Replacements in a nanobody against a bacterial cyclic diguanosine monophosphate-binding protein

The nanobody covers a surface of this bacterial protein made up of several strands, their connecting loops and a short helix near the amino terminus. Hydrophobic side chains, exposed backbone and charged groups lie close together there. All structures described here are computed, and every effect on binding is an estimate that no experiment has checked.

Target sequence: MDERRKFSRILFDTKARLFTESQVWETRILDLSLNGALVASPNDFSPEGNSLSLAFSLPESDVEVQMQTLIAHQKPGMIGLKCEHIDVESISHLRRMVELNLGDASLLNRELEHFIESHEKGD

Starting nanobody sequence: QVQLQESGGGLVQAGDSLRLSCTTSGSTFNIALVGWFRQAPGEEREFGASILRGGSTNYADSVKGRFTISRDNAKNTVYLQMNSLKAEDTAVYYCAAVEAGFFSFDPEYHYWGQGTQVTVSS

Co-folded model of the target and the binder:
Amino acid sequence: MDERRKFSRILFDTKARLFTESQVWETRILDLSLNGALVASPNDFSPEGNSLSLAFSLPESDVEVQMQTLIAHQKPGMIGLKCEHIDVESISHLRRMVELNLGDASLLNRELEHFIESHEKGD
Amino acid sequence: QVQLQESGGGLVQAGDSLRLSCTTSGSTFNIALVGWFRQAPGEEREFGASILRGGSTNYADSVKGRFTISRDNAKNTVYLQMNSLKAEDTAVYYCAAVEAGFFSFDPEYHYWGQGTQVTVSS
Repeated sequence: MDERRKFSRILFDTKARLFTESQVWETRILDLSLNGALVASPNDFSPEGNSLSLAFSLPESDVEVQMQTLIAHQKPGMIGLKCEHIDVESISHLRRMVELNLGDASLLNRELEHFIESHEKGD
Repeated sequence: QVQLQESGGGLVQAGDSLRLSCTTSGSTFNIALVGWFRQAPGEEREFGASILRGGSTNYADSVKGRFTISRDNAKNTVYLQMNSLKAEDTAVYYCAAVEAGFFSFDPEYHYWGQGTQVTVSS
């Protein structure tokens, strides 16, 4: 539980982009899990479908993480995005962030390994 | 355990202003988002405005330009300044909060206040 809260705190209120081939919105991360993200609703949010890319930079870094997501649920002010795919480079960046910022994060490392096994196929 | 308490409701005339307060107490760390909703008699609860911990805001079209949401993190209080009130703003106003750190992407307002009545007479 502390590892999960620490993980969420690293990226809490981080600037993020939601985009498709034709649309882009700016947002902020409200909460993060290994299987998806909770983001603030952009003011002019009018997606043409449920598939969106999410991108955000890691703290104190120019490194960007990118996920392919589906809109899983919307509530006023918030959008829940389920991760469908994340590339190996983004996974490596997240792993490095966990190692550098959380130290001994055995629960998150286990969950990250399971997440990688579930989503690395296709990279 | 987070508790929310609204205050500042009352009876006012059309065109008046009113400021609502939502004070959070208990284990308030990691409240990521506070929103104001309203519910008129016989209607469904309607979103009005929300504010992130960092101060970014979102407004429903029905209140944009008339209502302003703000926060004072030192007091754990979120305000809704309501200007140019109309009879159709008559409702019970609720604040609600979203807690971060549940390692989740499921959007949910986890905590709700009891509500404060706002009545706008013409």

Residues are numbered sequentially along each chain, without an antibody numbering scheme. The nanobody's three binding loops are CDR1, CDR2 and CDR3. Each variant is built on and compared with the reference, meaning the best design so far, which is initially the starting nanobody.

What does Gly101Ser do in CDR3? The binder's Gly101 makes a backbone hydrogen bond to the target's Asp31. With serine, predicted affinity is much lower, and the variant cannot be placed reliably on the target. Glycine fits tight spaces and adopts backbone angles that other residues resist, so even a small side chain may crowd the site or distort the loop.

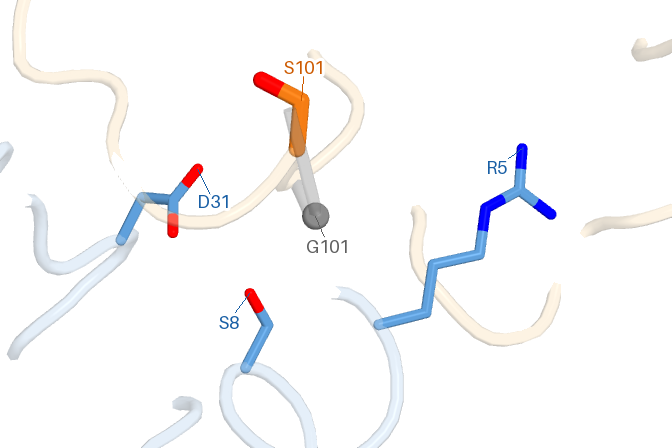
Gly101Ser is shown near Arg5, Ser8 and Asp31, with the old residue in gray, the new one in orange and target residues in blue. Throughout, dashed lines are the polar contacts of just the one model drawn; the text counts only contacts that most of the models share.

How does Gly101Asn fare together with Asn58Ser in CDR2? In the reference, Gly101 bonds to the target's Asp31, and Asn58 hydrogen-bonds to the backbone of the target's Ser41. The pair is predicted to be strongly deleterious, leaving no dependable model of the complex. Serine may be too short to keep the bond made by Asn58, but losing the glycine could be enough to explain the result.

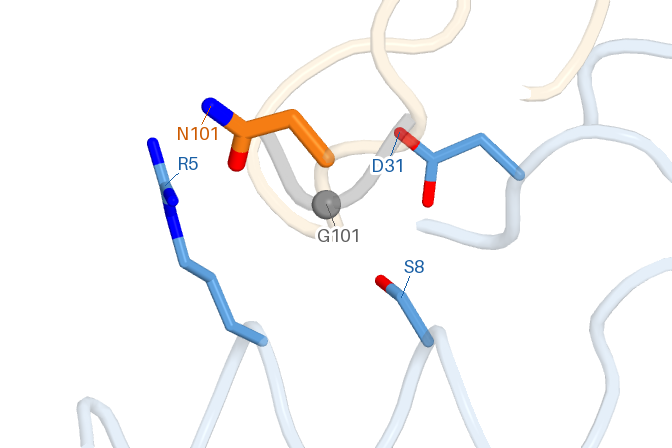
Gly101Asn is shown with the target's Arg5, Ser8 and Asp31.

And if Asn58Ser is paired with Gly101Tyr? The same hydrogen bonds, to the target's Ser41 and Asp31, are at stake. Predicted affinity is again far lower, and the binding arrangement is uncertain. Small, polar and aromatic replacements at 101 all appear in poor variants, which suggests a need for glycine itself. The separate effect of Asn58Ser remains unknown.

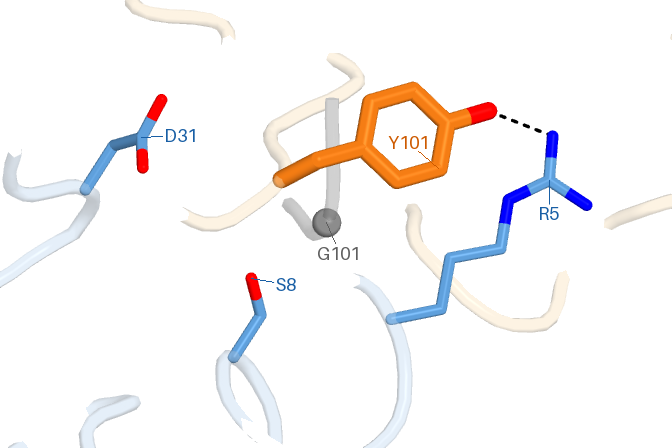
Gly101Tyr is shown beside the target's Arg5, Ser8 and Asp31.

What follows from Phe105Lys and Tyr109His, both in CDR3? Phe105 lies against a patch formed by the target's Asn35, Gly36, Ala37, Ala72, Gly80, Leu81 and Lys82. Tyr109 rests on the target's Met78 and hydrogen-bonds to the backbone of Pro76. This variant has a much lower predicted affinity and no trustworthy position on the target. Burying a charge on a largely nonpolar patch is probably costly, and histidine may not reach as far as tyrosine, although the two effects cannot be separated.

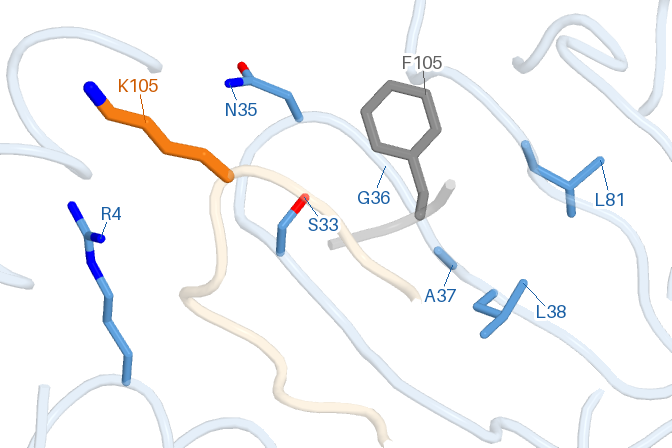
Phe105Lys is overlaid on the reference's pose, with the target's Arg4, Ser33, Asn35, Gly36, Ala37, Leu38 and Leu81.

What is the effect of Gly54Leu in CDR2? This glycine only grazes the target's Asp13. The replacement is predicted to be neutral, and the reference stays. Leucine settles against Asp13, so there is room for a side chain, but a hydrocarbon group probably gains little beside a charged one.

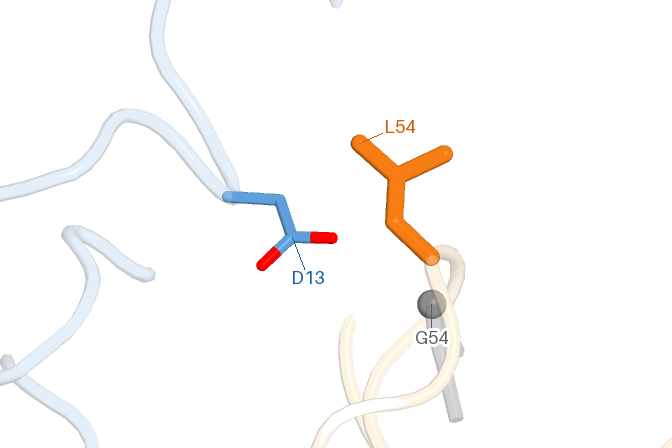
Gly54Leu is shown next to the target's Asp13.

Does Tyr59Leu, also in CDR2, change anything? Tyr59 has no lasting contact with the target. Predicted affinity is about the same, and the replacement is not kept. Leucine makes no steady contact either, which likely explains the indifference. Elsewhere, the binder's Ala32 gains a contact with the target's Leu30, while Phe105 loses its contact with the target's Ala72.

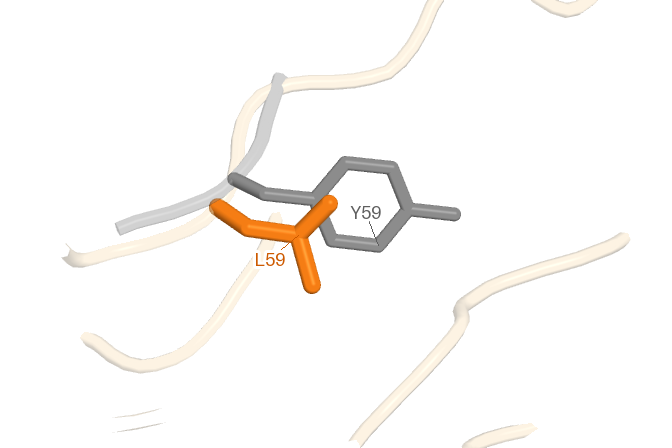
Tyr59Leu is shown with no target residue close enough to draw.

What happens when Ile31Met in CDR1 accompanies Phe105Gln? Ile31 brushes the target's Phe12, whereas Phe105 covers the patch around the target's Gly36 and Leu81. Together they are predicted to be deleterious, and the model settles on no reliable complex. A polar amide on that patch is the likelier cause, in keeping with the lysine variant, but a contribution from Ile31Met cannot be excluded.

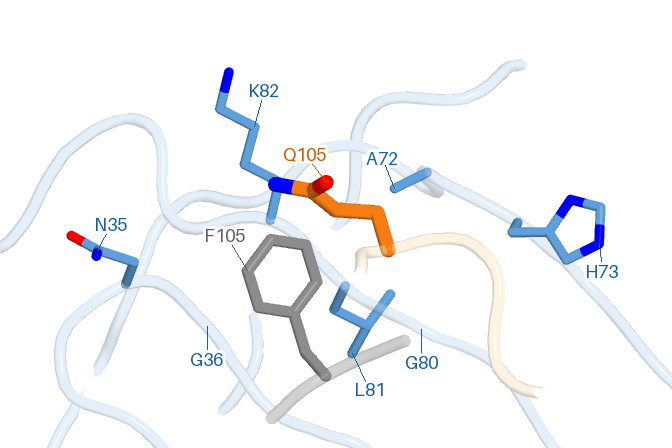
Phe105Gln is overlaid on the reference's pose, with the target's Asn35, Gly36, Ala72, His73, Gly80, Leu81 and Lys82.

How do Ala100Leu and Asp106Asn affect CDR3? Ala100 sits against the target's Phe12, and Asp106 makes only glancing contact with the target's Leu38. Predicted affinity is higher, and this variant becomes the reference. Leu100 touches Ser8 as well as Phe12, while Asn106 lies against the target's His73 and hydrogen-bonds to both His73 and Lys75.

The larger hydrophobic side chain may fill space beside Phe12, and the neutral amide may be easier to bury than a carboxylate, but neither replacement is tested alone. Other contacts shift too. The binder's Thr57 and Asn58 gain hydrogen bonds to the target's Asn43, while its Phe102 loses a backbone bond to Asp31 and its Phe103 leaves Arg4 and Phe7.

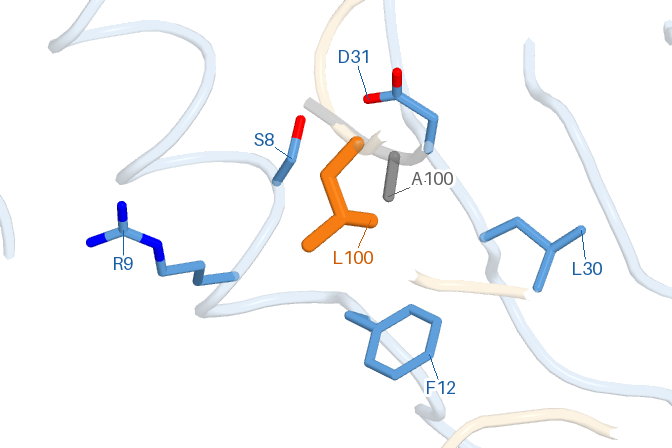
Ala100Leu is shown among the target's Ser8, Arg9, Phe12, Leu30 and Asp31.

What does Phe105Leu do on this background? The ring now contacts the target's Asn35, Gly36, Ala72, Leu81 and Lys82. The replacement is predicted to be beneficial and is carried forward. Leucine covers most of the same patch, giving up Asn35 and adding Gly80. The binder's Phe103 also gains the target's Leu32, although Asn106 loses its hydrogen bond to His73. The patch seems to want a hydrophobic side chain without requiring an aromatic one, and branched leucine may fit it more closely.

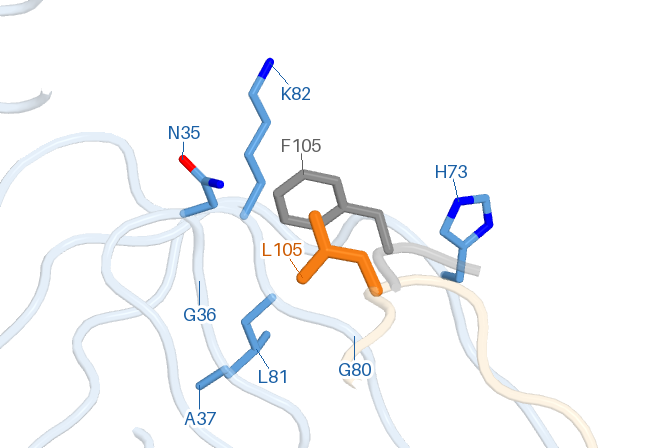
Phe105Leu is shown with the target's Asn35, Gly36, Ala37, His73, Gly80, Leu81 and Lys82.

Does Arg53Lys in CDR2 matter? Arg53 leans on the target's Phe12. Predicted affinity is essentially unchanged, so arginine stays in the reference. Lysine makes the same contact, suggesting that nothing here depends on arginine's particular charged group.

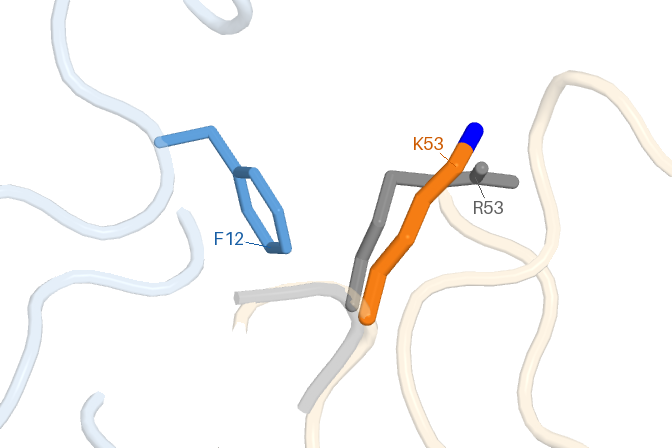
Arg53Lys is shown beside the target's Phe12.

What comes of Leu105Pro? Leu105 fits against the target's Gly36, Ala72, Gly80, Leu81 and Lys82. With proline, predicted affinity is lower. The new residue only skims Ala72 and His73, and the binder's Phe103 trades the target's Leu32 for Leu38. Proline is nonpolar, but it probably reaches too little of the patch, and its ring may constrain the loop unfavorably.

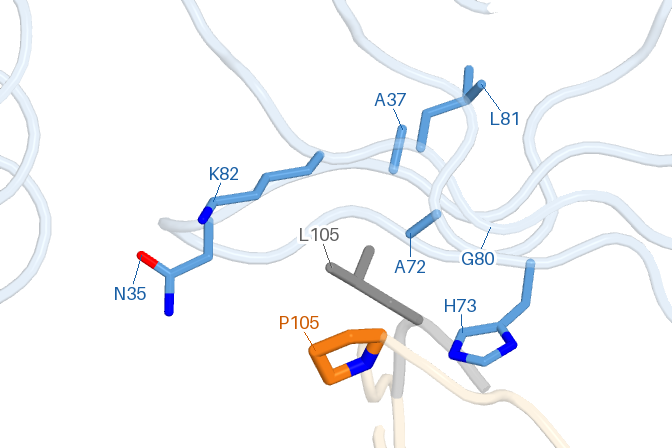
Leu105Pro is shown with the target's Asn35, Ala37, Ala72, His73, Gly80, Leu81 and Lys82.

How does Ser50Leu, at the base of CDR2, fare? Ser50 is only just in touch with the target's Gly77. This replacement is predicted to be deleterious. Leucine makes firmer contact with Gly77, but the binder's Leu52 leaves the target's Ala40, Asn58 loses its hydrogen bond to Asn43, and framework Lys64 loses a salt bridge with Asp44. The extra bulk may wedge this side of the nanobody away from the target.

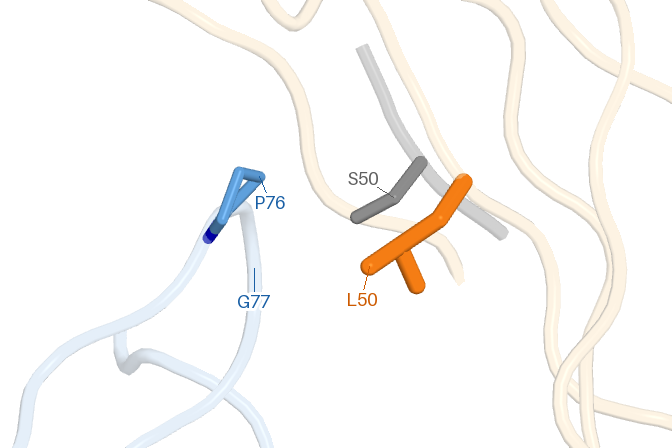
Ser50Leu is shown near the target's Pro76 and Gly77.

What about Phe29Leu in CDR1 with Ser56Arg in CDR2? Phe29 lies against the target's Arg9, and Ser56 has a marginal contact with the target's Arg28. The pair is predicted to be neutral and is left behind. Leu29 has no steady partner. Arg56 hydrogen-bonds to the backbone of the target's Glu26 but brings its positive charge close to Arg28, and the binder's Asn58 loses its bond to Ser41. Gains and losses may cancel.

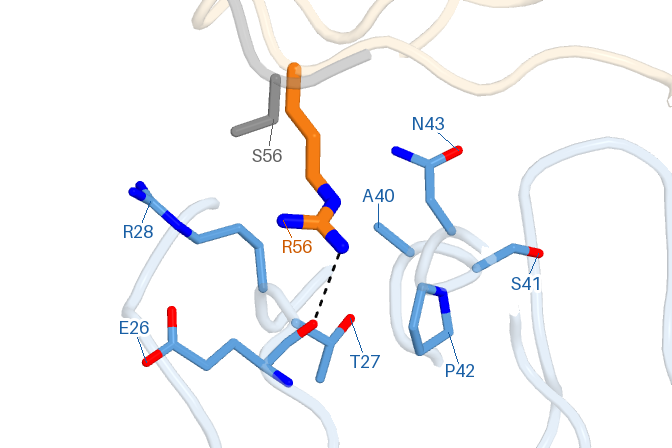
Ser56Arg is shown with the target's Glu26, Thr27, Arg28, Ala40, Ser41, Pro42 and Asn43.

What do Arg53Gly and Thr57Asn do together in CDR2? Arg53 rests on the target's Phe12, and Thr57 touches the target's Asn43 only lightly in this reference. The variant has a higher predicted affinity, and both replacements are carried forward. Gly53 gives up Phe12 and just grazes Asp13, while Asn57 makes a backbone hydrogen bond to Asn43.

Nearby, the binder's Gly54 gains a backbone bond to Asp13 and Asn58 settles against Ser41, though Leu52 leaves Ala40. In CDR1, Asn30 gains the target's Arg5. Since the new hydrogen bonds use the binder's backbone, the benefit may come from a better-seated loop, and it cannot be assigned to either replacement alone.

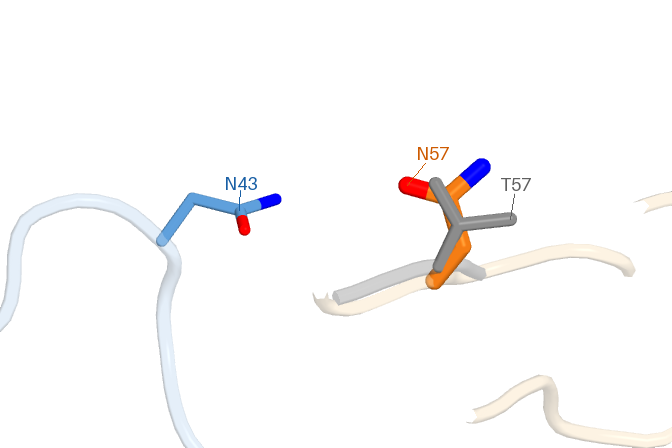
Thr57Asn is shown next to the target's Asn43.

What is the result of Gly54Arg? Gly54 now hydrogen-bonds through its backbone to the target's Asp13. Predicted affinity stays level, and the reference is retained. Arginine keeps the backbone bond but forms no salt bridge with Asp13, and small contact gains and losses occur elsewhere. As the leucine variant also suggests, the side chain at 54 seems to matter little.

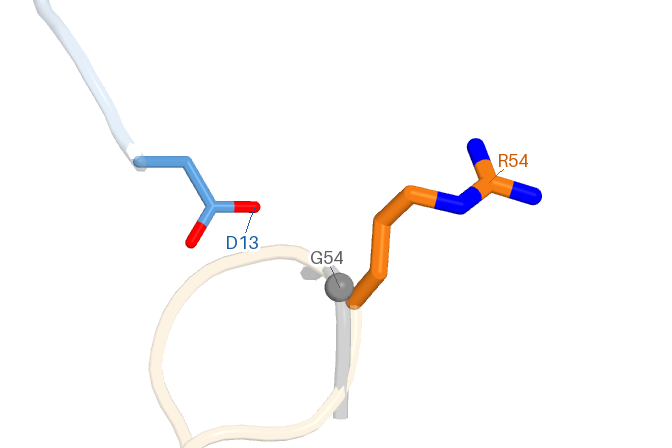
Gly54Arg is shown beside the target's Asp13.

What does Ala32Val do in CDR1? The alanine's methyl group meets the target's Phe12. Valine gives a lower predicted affinity. It still touches Phe12, but the binder's Leu100 no longer does, and both the Asn30 contact and the Glu99 salt bridge with the target's Arg5 disappear. The branched side chain probably takes up space that its neighbors need to approach the target.

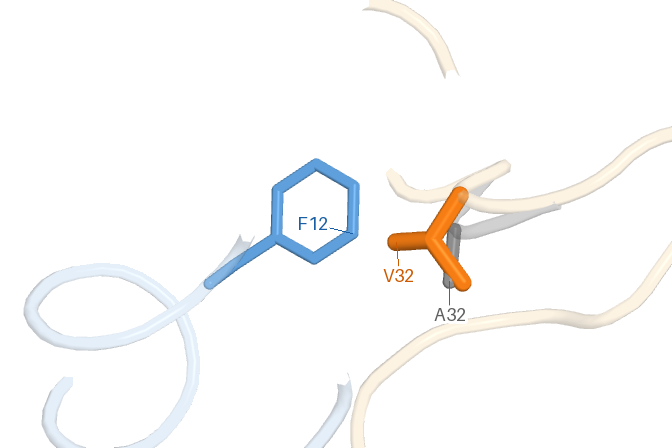
Ala32Val is shown against the target's Phe12.

How does Pro107Leu affect CDR3? Pro107 nestles against the target's Leu38, Lys75 and Met78. The replacement is predicted to be strongly deleterious. Leucine keeps those partners and adds His73, Gln74, Ile79 and Gly80, yet the binder's Phe103 loses the target's Leu32, Leu105 loses Leu81, and Asn58 no longer rests on Ser41. Proline likely holds the loop in a shape that seats its neighbors, which a larger and more flexible residue may disturb.

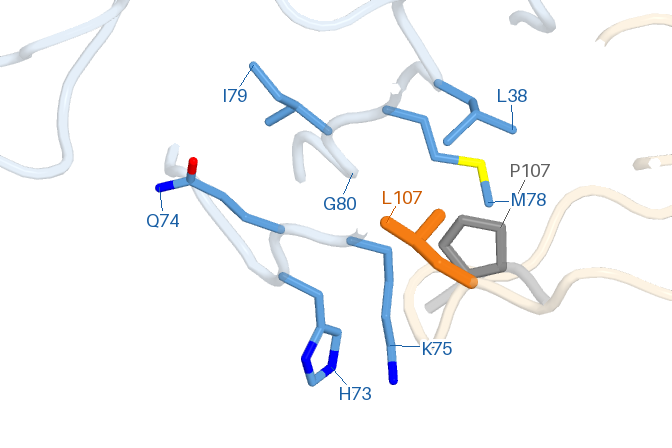
Pro107Leu is shown with the target's Leu38, His73, Gln74, Lys75, Met78, Ile79 and Gly80.

What follows from Leu52Phe in CDR2? Leu52 lies across the target's Arg28 and Leu30. Predicted affinity is lower with phenylalanine. The ring keeps both partners and also reaches Phe12, Asp13, Ile29 and Ala40, while the binder's Leu105 loses the target's Gly36. These contacts do not clearly explain the outcome, though the ring may be too bulky for a comfortable fit.

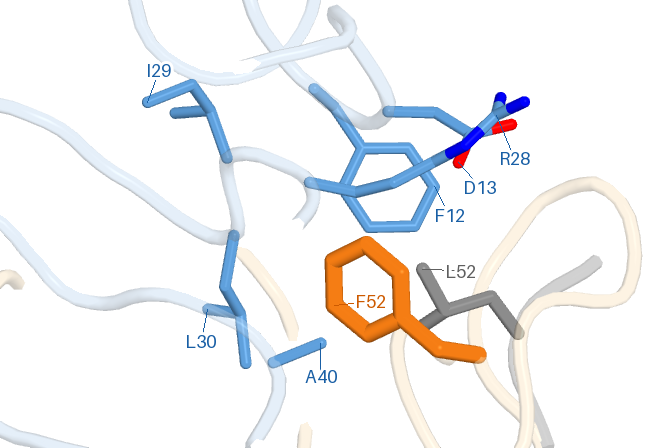
Leu52Phe is shown among the target's Phe12, Asp13, Arg28, Ile29, Leu30 and Ala40.

The best design overall carries Arg53Gly, Thr57Asn, Ala100Leu, Phe105Leu and Asp106Asn. Its predicted affinity is much higher than that of the starting nanobody, and its interface is modeled with confidence.

Final nanobody sequence: QVQLQESGGGLVQAGDSLRLSCTTSGSTFNIALVGWFRQAPGEEREFGASILGGGSNNYADSVKGRFTISRDNAKNTVYLQMNSLKAEDTAVYYCAAVELGFFSLNPEYHYWGQGTQVTVSS

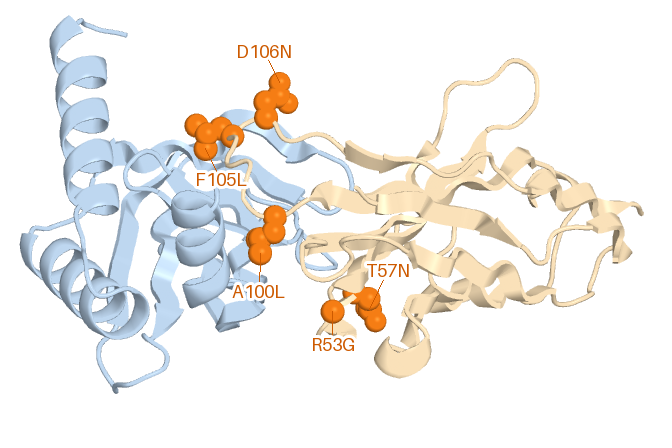
The final complex is shown with the target in pale blue, the binder in pale orange and side chains that differ from the start as orange spheres.

For this target, the predictions favor a CDR3 that keeps its shape and lays well-fitted hydrophobic side chains on the strands. That means glycine at binder position 101, proline at 107, and leucine at 105 on the patch around the target's Gly36 and Leu81. Leu100 beside the target's Phe12 and Asn106 beside His73 and Lys75 are favored as a pair. Phe103 near the target's Leu32, Glu99 opposite Arg5, and Tyr109 and framework Phe37 and Phe47 around Pro76 also carry the modeled interface, though none is varied alone.

In CDR2, the predictions favor leucine at 52 against the target's Arg28 and Leu30, and Gly53 together with Asn57, in a loop that hydrogen-bonds to Asp13 and the stretch from Ser41 to Asn43. Binder positions 54 and 59 tolerate the replacements tried, while 32 and 50 appear to need small side chains. The changes to avoid are a side chain at 101, proline or probably a polar residue at 105, and extra bulk at 32, 50, 52 or 107, where a larger residue can touch as much or more of the target and still give a lower predicted affinity.